# Side-chain changes in a nanobody against an HD domain-containing protein

Target, an HD domain-containing protein from Bacillota: MNIKQAISYAARKHDGQKRKVDDVPYISHPFQVGMLLLQHGHKEEVVIAGLLHDVVEDTDGTLDEIEAMFGKEVASLVSYASEPDKSLSWEERKKHTIETIKTASVGAKLVVCADKIDNLSSLLQNEKELGESMWDSFKRDKSAQQWYYSNIYRSLTFGLKENEHPKLFDDFKKMLDIFV

Starting nanobody, numbered sequentially along the chain: QVQLQESGGGTVQPGGSLKLSCSAAPEDISIIRSMGWFRQAPGQEREFVAGIMLFGGFTYYADSVKGRFTISRDNAMNAVYLQMNSVKAEDTAVYYCAAVFKFGFNMRESDVFYWGQGTQVTVSS

This is the structural model for those sequences.
């Protein structure tokens, strides 16, 4: 299986989905994530996992389907992008994610990092265009998001010296500094 | 904050050439995915001119400048250039450097996160 097949699969699974703030097809987000990982020279399984990271969360796609098509490594990486229990509070789900990432493989951390970079770029652009009122649409305020993104960065870098950080983590930190 | 510095504006005769440059601090450029140029003539809306995707170096142009203008990047200087050849009176405008956080082959004004302050280009006899 290859990147072309992953693009086709993700595009079919997300067909008809739109981003809530604008009229852009939802596939734009996984595509940006995959391109970030490819730009940074990461291996094919990580790029594919980035392209597929929302398929299980947001579509009828399954981890078994992904494993059959793209292998166990890709399925494992995608599983880190999914929250385990939607019945938990926002705070409980985010604390779980923060802890899980701390000990995740480098590949899983890279997928998460690229995902957060694209999400943060959208938040920054929307805030620039709409001002502080964009936060009125969220059940959690800006400071809660700042807490979450800051702790994601701490988990990504847990146990790493500054000179050991993947370049992608430095890019996330720069965007985080604009946001916090 | 990313800060964009344009230079190279001035007066040029019709059919002549001019080169614009735009730079950002080295650490700032790492989060920018595309850079490009827009222009605004008096009484008109700002319009796209040219863009370059910093990954892979793919370039794209407005139809009005294709074949005459070339956008390029110097990674060592962290600079983006607009080479304007065979200039026409209608190229007279303030030229703005633009930076975008997302990948794309078309740069819309609404996608631009950072703008330069602008540099005047005047095409006159």
């Amino acid at each position: 299986m290859n990147i072309k097949q992953a693009i086709s699969y993700a595009a079919r699974k997300h067909d008809g989905q739109k981003r809530k703030v604008d009229d852009v097809p939802y596939i734009s987000h996984p595509f940006q994530v995959g391109m970030l990982l490819l730009q940074h020279g990461h291996k094919e399984e990580v790029v594919i996992a980035g392209l597929l990271h929302d398929v299980v969360e947001d579509t009828d796609g399954t981890l078994d389907e992904i494993e059959a098509m793209f292998g166990k490594e890709v399925a494992s990486l995608v599983s880190y992008a999914s929250e385990p229990d939607k019945s938990l509070s926002w705070e409980e789900r985010k604390k779980h994610t923060i802890e899980t990432i701390k000990t995740a493989s480098v590949g899983a951390k890279l997928v998460v990092c690229a995902d957060k970079i694209d999400n943060l770029s959208s938040l920054l652009q929307n805030e620039k265009e709409l001002g502080e009122s964009m936060w009125d649409s969220f059940k959690r305020d800006k400071s809660a998001q700042q807490w979450y993104y800051s702790n994601i960065y701490r988990s990504l870098t847990f146990g790493l010296k500054e000179n050991e950080h993947p370049k992608l983590f430095d890019d996330f930190k720069k965007m985080l500094d604009i946001f916090v | 904050q990313v800060q964009l510095q344009e230079s190279g504006g001035g007066t040029v005769q019709p059919g002549g050439s001019l080169k614009l440059s735009c730079s950002a601090a080295p650490e700032d450029i790492s989060i920018i995915r595309s850079m490009g140029w827009f222009r605004q003539a008096p009484g008109q809306e700002r319009e796209f001119v040219a863009g370059i995707m910093l990954f892979g170096g793919f370039t794209y142009y407005a139809d009005s400048v294709k074949g005459r203008f070339t956008i390029s990047r110097d990674n060592a200087m962290n600079a983006v250039y607009l080479q304007m050849n065979s200039v026409k009176a209608e190229d007279t405008a303030v030229y703005y450097c633009a930076a975008v956080f997302k990948f794309g082959f078309n740069m819309r004004e609404s996608d631009v996160f950072y703008w330069g302050q602008g540099t005047q280009v005047t095409v006159s006899s």

All structures and binding effects described here were computed, and none was measured.

## Phe103→Glu and Asp111→Gln

The first mutant changed the nanobody's CDR3 loop. Phe103 lay against the target's Gln32, Met35, Leu36 and Gln39 and made a backbone hydrogen bond to Gln32, while Asp111 only grazed the target's Gln125.

The pair was predicted to impair binding, and the starting design remained the incumbent, the best so far. The mutant could not be placed reliably on the target. A carboxylate would probably suit methionine and leucine poorly, but neither change was tested alone.

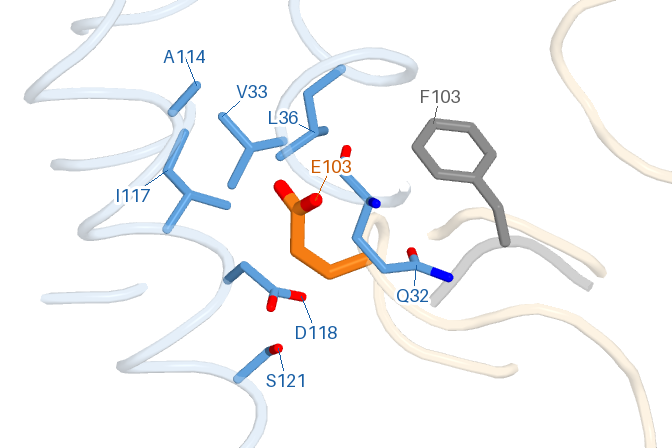
Phe103→Glu, laid onto the earlier pose near target Gln32, Leu36 and Asp118, with the old side chain gray, the new one orange and target residues blue. Each close-up shows one of several predicted models, with close polar atoms joined by dashes; only those that persist from model to model count as bonds in the text.

## Phe55→Met and Phe101→Trp

Phe55, in CDR2, rested on the target's Leu38 and Gln39. Phe101, in CDR3, met the target's Ser121 and Met175.

This mutant ranked worse and was dropped. Its position on the target was uncertain. Both replacements were hydrophobic, so shape may have mattered: methionine lacks a flat ring, and tryptophan needs more room. Either could have been responsible.

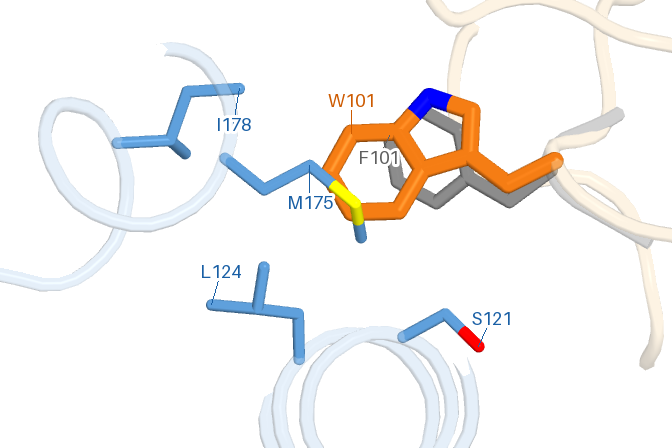
Phe101→Trp beside target Ser121, Leu124, Met175 and Ile178.

## Asp111→Tyr and Phe113→Glu

Asp111 had only its marginal contact with the target's Gln125. Phe113, also in CDR3, covered the target's Leu124, Gln125 and Lys128, with a backbone hydrogen bond to the lysine.

Together the changes were predicted to be deleterious, and neither was kept. No dependable complex emerged. Glutamate might have paired with Lys128, but it would have been a poor cover for Leu124; the tyrosine's share in the result was unknown.

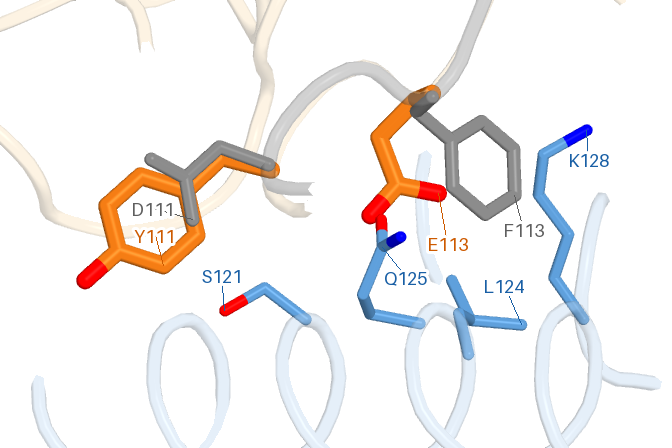
Phe113→Glu and Asp111→Tyr, laid onto the earlier pose near target Leu124, Gln125 and Lys128.

## Phe113→Tyr

This change added a hydroxyl to the ring that covered the target's Leu124, Gln125 and Lys128.

It was predicted to improve binding, and the mutant became the incumbent. Tyr113 kept those neighbors, though without the backbone hydrogen bond. The nanobody's Phe101 gained contact with Leu124, while its Phe55 lost the target's Leu38. Tyrosine may have suited this partly polar site by preserving the flat ring while offering water a polar tip.

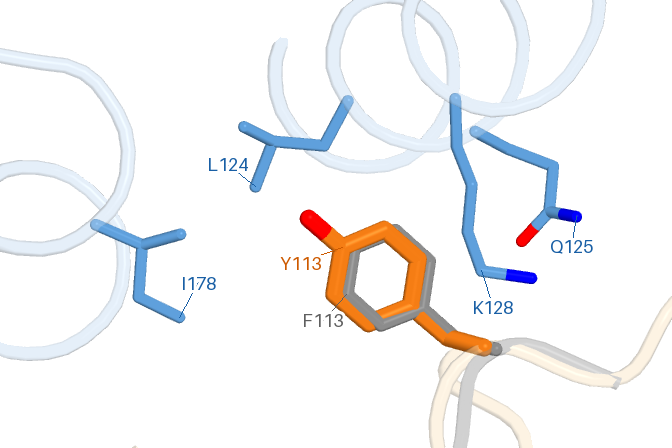
Phe113→Tyr among target Leu124, Gln125, Lys128 and Ile178.

## Lys102→Phe

In CDR3, Lys102 formed a salt bridge with the target's Asp118, hydrogen-bonded to its Ser122, and lay along its Gln32, Ser121 and Ser122.

The change was predicted to be harmful and was discarded. Phe102 merely brushed Gln32, and a backbone hydrogen bond to the target's Gln125 shifted from the nanobody's Val112 to Asp111. The likely cost was the loss of lysine's charged amino group, whose polar bonds a phenyl ring cannot replace.

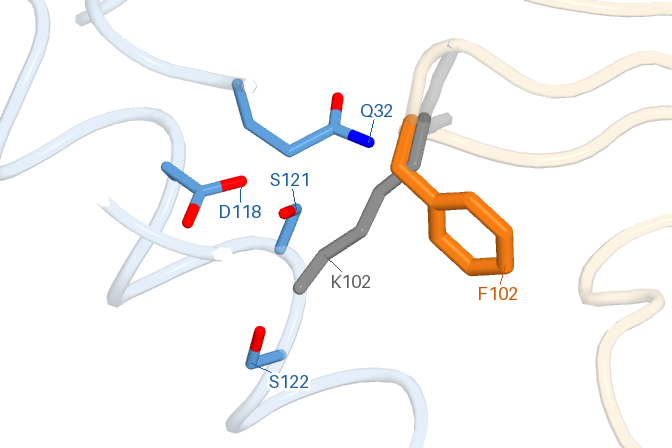
Lys102→Phe near target Gln32, Asp118, Ser121 and Ser122.

## Ile31→Val

Ile31, in CDR1, nestled against the target's Asp171, Lys174 and Met175. Valine shortened it by one carbon.

The mutant ranked worse, so isoleucine stayed. Val31 reached the same target residues, and the contacts therefore did not explain the difference.

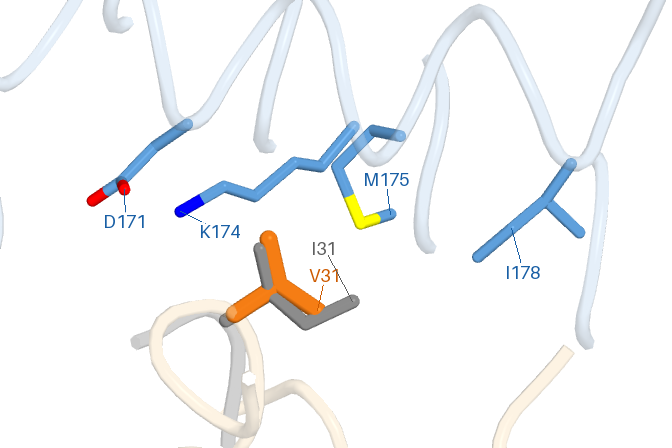
Ile31→Val beside target Asp171, Lys174, Met175 and Ile178.

## Gly104→Leu and Asp111→Glu

Both positions lay in CDR3. Gly104 had no consistent contact with the target, and Asp111 just reached the target's Gln125.

The combination was predicted to be beneficial and became the incumbent. Leu104 likewise found no lasting partner, and Glu111 still only skimmed Gln125. Elsewhere, the nanobody's Arg33 gained a salt bridge to the target's Asp171 and regained Leu36, while Phe55 returned to the target's Leu38. An indirect effect on loop shape was plausible, since leucine restricts the backbone more than glycine, but neither change could be credited alone.

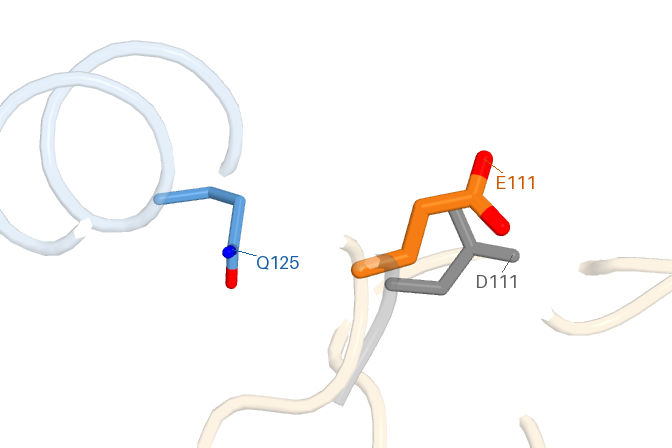
Asp111→Glu next to target Gln125.

## Tyr113→His

Histidine put a smaller, more polar ring where Tyr113 lay across the target's Leu124, Gln125 and Lys128.

This was predicted to impair binding severely, and tyrosine was retained. The modelled complex was unreliable. Aromatic character alone seemed insufficient; the site probably needed the broader, more hydrophobic face of phenylalanine or tyrosine.

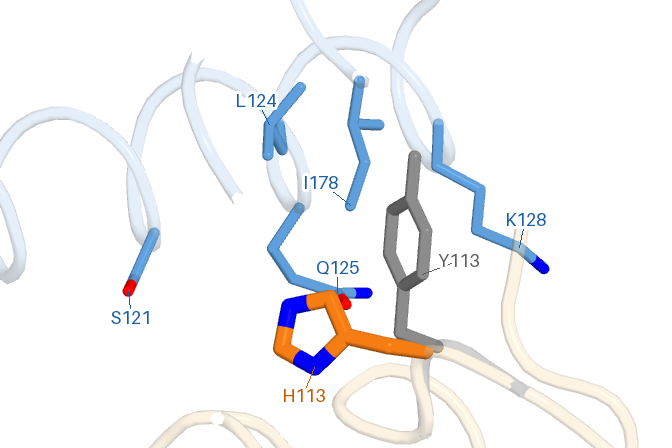
Tyr113→His, laid onto the earlier pose near target Leu124, Gln125 and Lys128.

## Val112→Trp

Val112, in CDR3, made only glancing contact with the target's Gln125 and Lys128.

Tryptophan was predicted to be deleterious and was not adopted. It made no persistent target contact, and neighboring Tyr113 lost the target's Leu124 and Lys128. The nanobody's Glu27 also lost its backbone hydrogen bond to the target's Lys174. In exchange, nanobody Tyr114 met Lys128, and Arg33 hydrogen-bonded to the target's Gln39. The added bulk may have displaced Tyr113 from its site.

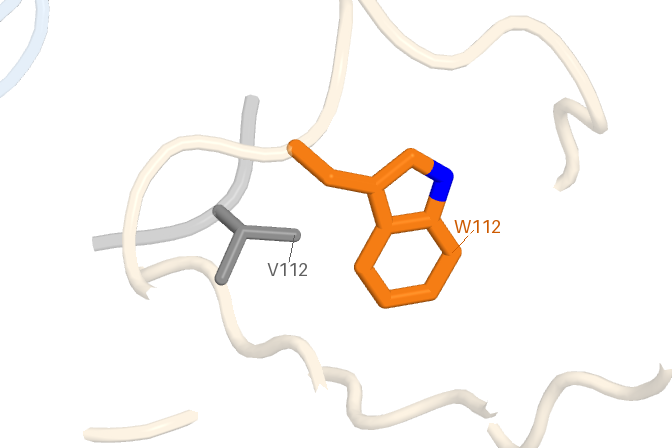
Val112→Trp, with no target residue close enough to be drawn.

## Tyr113→Lys

Here a flexible, positively charged chain replaced the ring resting on the target's Leu124, Gln125 and Lys128.

The mutant ranked far worse, leaving the incumbent in place. No trustworthy binding arrangement was found. Loss of the ring was the likely problem, perhaps compounded by repulsion from Lys128.

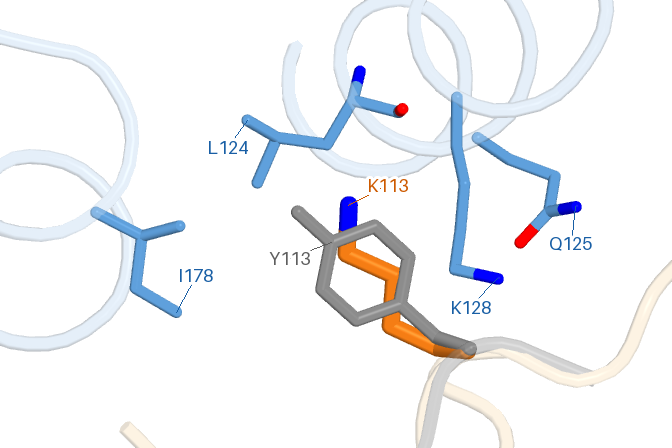
Tyr113→Lys, laid onto the earlier pose near target Leu124, Gln125 and Lys128.

## Phe101→Asp and Tyr113→Glu

Phe101 touched the target's Ser121, Leu124 and Met175, and Tyr113 its Leu124, Gln125 and Lys128. Both rings became acidic side chains.

The pair was predicted to be very harmful and was rejected. The mutant had no well-defined position on the target. Carboxylates are costly to strip of water, and Leu124 and Met175 probably offered little in return. The two effects could not be separated.

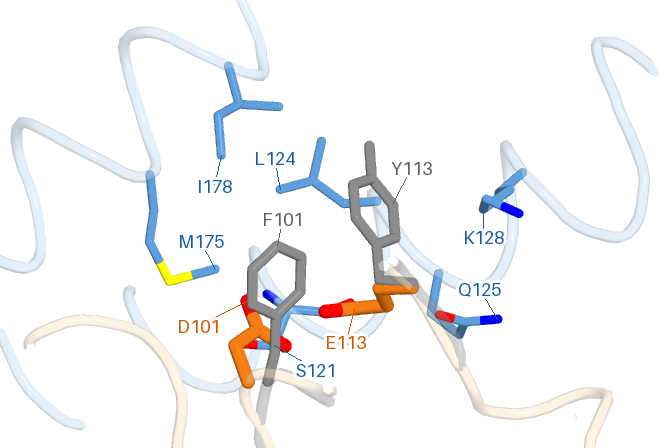
Phe101→Asp and Tyr113→Glu, laid onto the earlier pose near target Ser121, Leu124, Lys128 and Met175.

## Asn106→Thr

Asn106 sat in CDR3 without any regular partner on the target.

Threonine was predicted to be helpful, and this mutant took over as the incumbent. Thr106 had no regular partner either, so the contacts left the gain unexplained. Its branched side chain may have influenced the loop's shape.

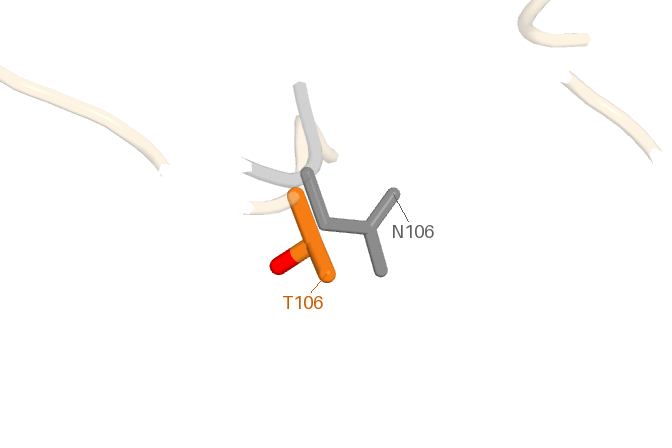
Asn106→Thr, with no target residue near enough to appear.

## Phe101→Gly

This change removed the whole side chain that bridged the target's Ser121, Leu124 and Met175.

A large impairment of binding was predicted, and Phe101 stayed. Gly101 scarcely reached Ser121, and the nanobody's Lys102 lost its contact with that serine, although Tyr113 gained a backbone hydrogen bond to the target's Lys128. The missing ring probably left a hydrophobic gap, and glycine may also have loosened the loop.

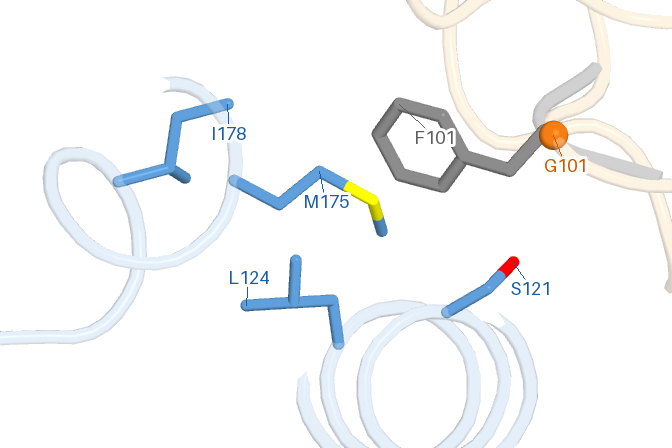
Phe101→Gly near target Ser121, Leu124, Met175 and Ile178.

## Tyr113→Arg

Arginine brought a flat but charged end group to the position where Tyr113 met the target's Leu124, Gln125 and Lys128.

It was predicted to be strongly deleterious and was set aside. Again the complex could not be modelled with confidence. Like histidine and lysine, arginine apparently could not stand in for an uncharged six-membered ring.

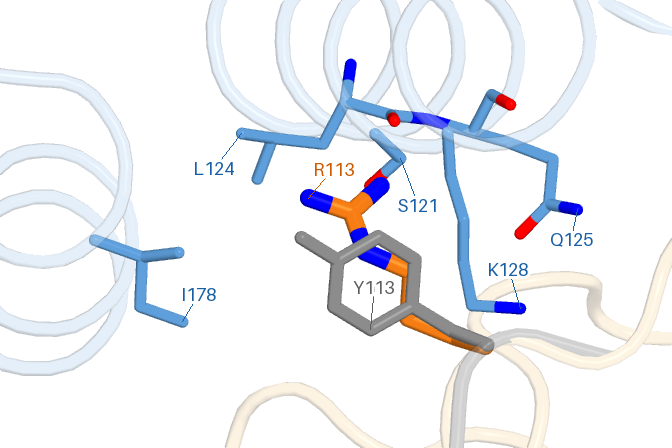
Tyr113→Arg, laid onto the earlier pose near target Leu124, Gln125 and Lys128.

## Ser30→Glu

Ser30, in CDR1, hydrogen-bonded to the target's Lys174.

Glutamate was predicted to be roughly neutral, and the incumbent stood. Glu30 formed salt bridges with the target's Lys167 and Lys174 but also came close to its negatively charged Asp171. The nanobody's Phe55 picked up the target's Met35. Attraction and repulsion may have cancelled, and salt bridges exposed to water often contribute little.

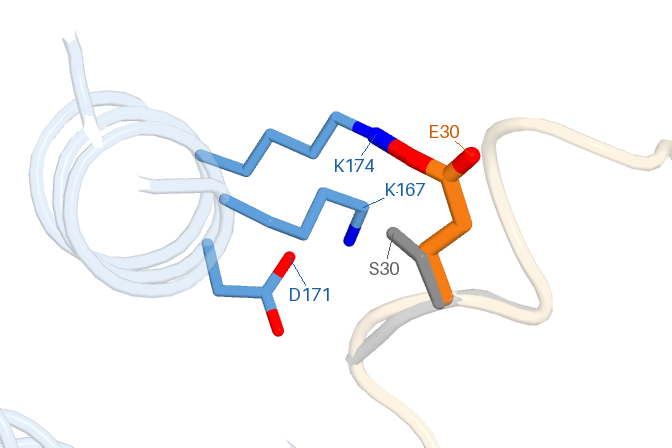
Ser30→Glu among target Lys167, Asp171 and Lys174.

## Ile31→Thr

Threonine placed a smaller, polar side chain where Ile31 met the target's Asp171, Lys174 and Met175.

The change was predicted to impair binding and was not carried forward. Thr31 kept Lys174 and Met175 but lost Asp171. Elsewhere, nanobody Phe55 reached target Met35, Phe105 reached target Phe31, and Tyr113 made a backbone hydrogen bond to target Lys128. These additions apparently did not offset a poorer hydrophobic fit beside Met175.

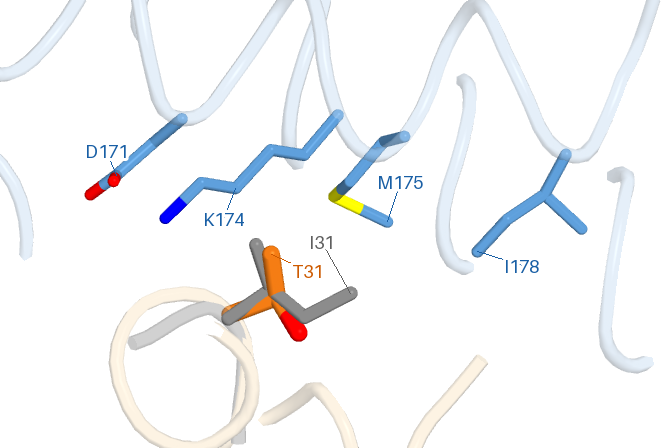
Ile31→Thr beside target Asp171, Lys174, Met175 and Ile178.

## Ile31→Val with Leu104, Thr106 and Glu111 present

Valine was tried again in the newer incumbent, where Ile31 still lay against the target's Asp171, Lys174 and Met175.

This time it was predicted to be about neutral, and isoleucine was kept. Val31 preserved those contacts. Nanobody Phe105 gained target Phe31, while Glu27 lost its backbone hydrogen bond to Lys174. The cost of the shorter side chain may have depended on the rest of the design, but valine offered no advantage in either setting.

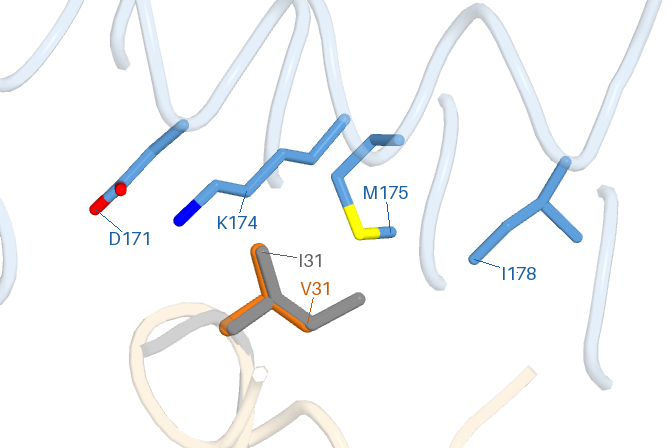
Ile31→Val near target Asp171, Lys174, Met175 and Ile178.

## The resulting design

The best design carried Gly104→Leu, Asn106→Thr, Asp111→Glu and Phe113→Tyr. It ranked far better than the start, and its interface was predicted with confidence.

Final nanobody: QVQLQESGGGTVQPGGSLKLSCSAAPEDISIIRSMGWFRQAPGQEREFVAGIMLFGGFTYYADSVKGRFTISRDNAMNAVYLQMNSVKAEDTAVYYCAAVFKFLFTMRESEVYYWGQGTQVTVSS

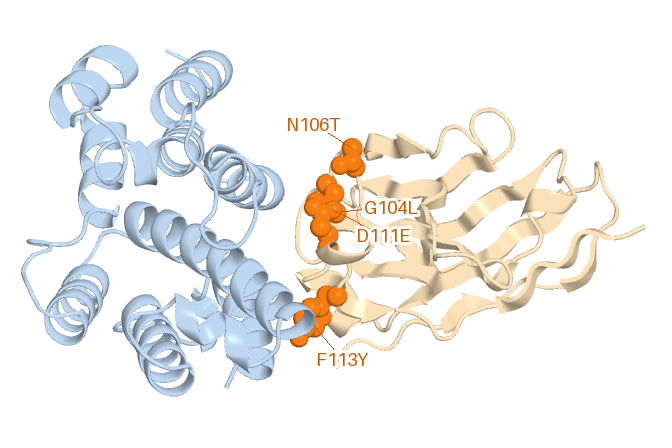
The whole final complex, with the target pale blue, the nanobody pale orange and side chains that differ from the start as orange spheres.

## What the predictions favored

The predictions favored a CDR3 that laid aromatic rings on the target's helices. Nanobody position 113 did best with tyrosine over the target's Leu124, Gln125 and Lys128, and position 101 with phenylalanine against its Ser121, Leu124 and Met175. Between the rings, Lys102 supplied a positive charge for the target's Asp118 and a hydrogen bond to its Ser122.

Phe103, by the target's Met35 and Leu36, and Phe55, by its Leu38 and Gln39, also looked worth keeping, though each was changed only in a double mutant. In CDR1, position 31 suited a branched hydrophobic side chain, most consistently isoleucine, and Arg33 paired with the target's Asp171. Leu104 with Glu111, and separately Thr106, were favored despite little direct contact.

The predictions argued against histidine or charged residues at 113, removing the ring at 101, phenylalanine at 102, tryptophan at 112 and threonine at 31. New salt bridges from position 30, beside a like charge on the target, brought no predicted gain.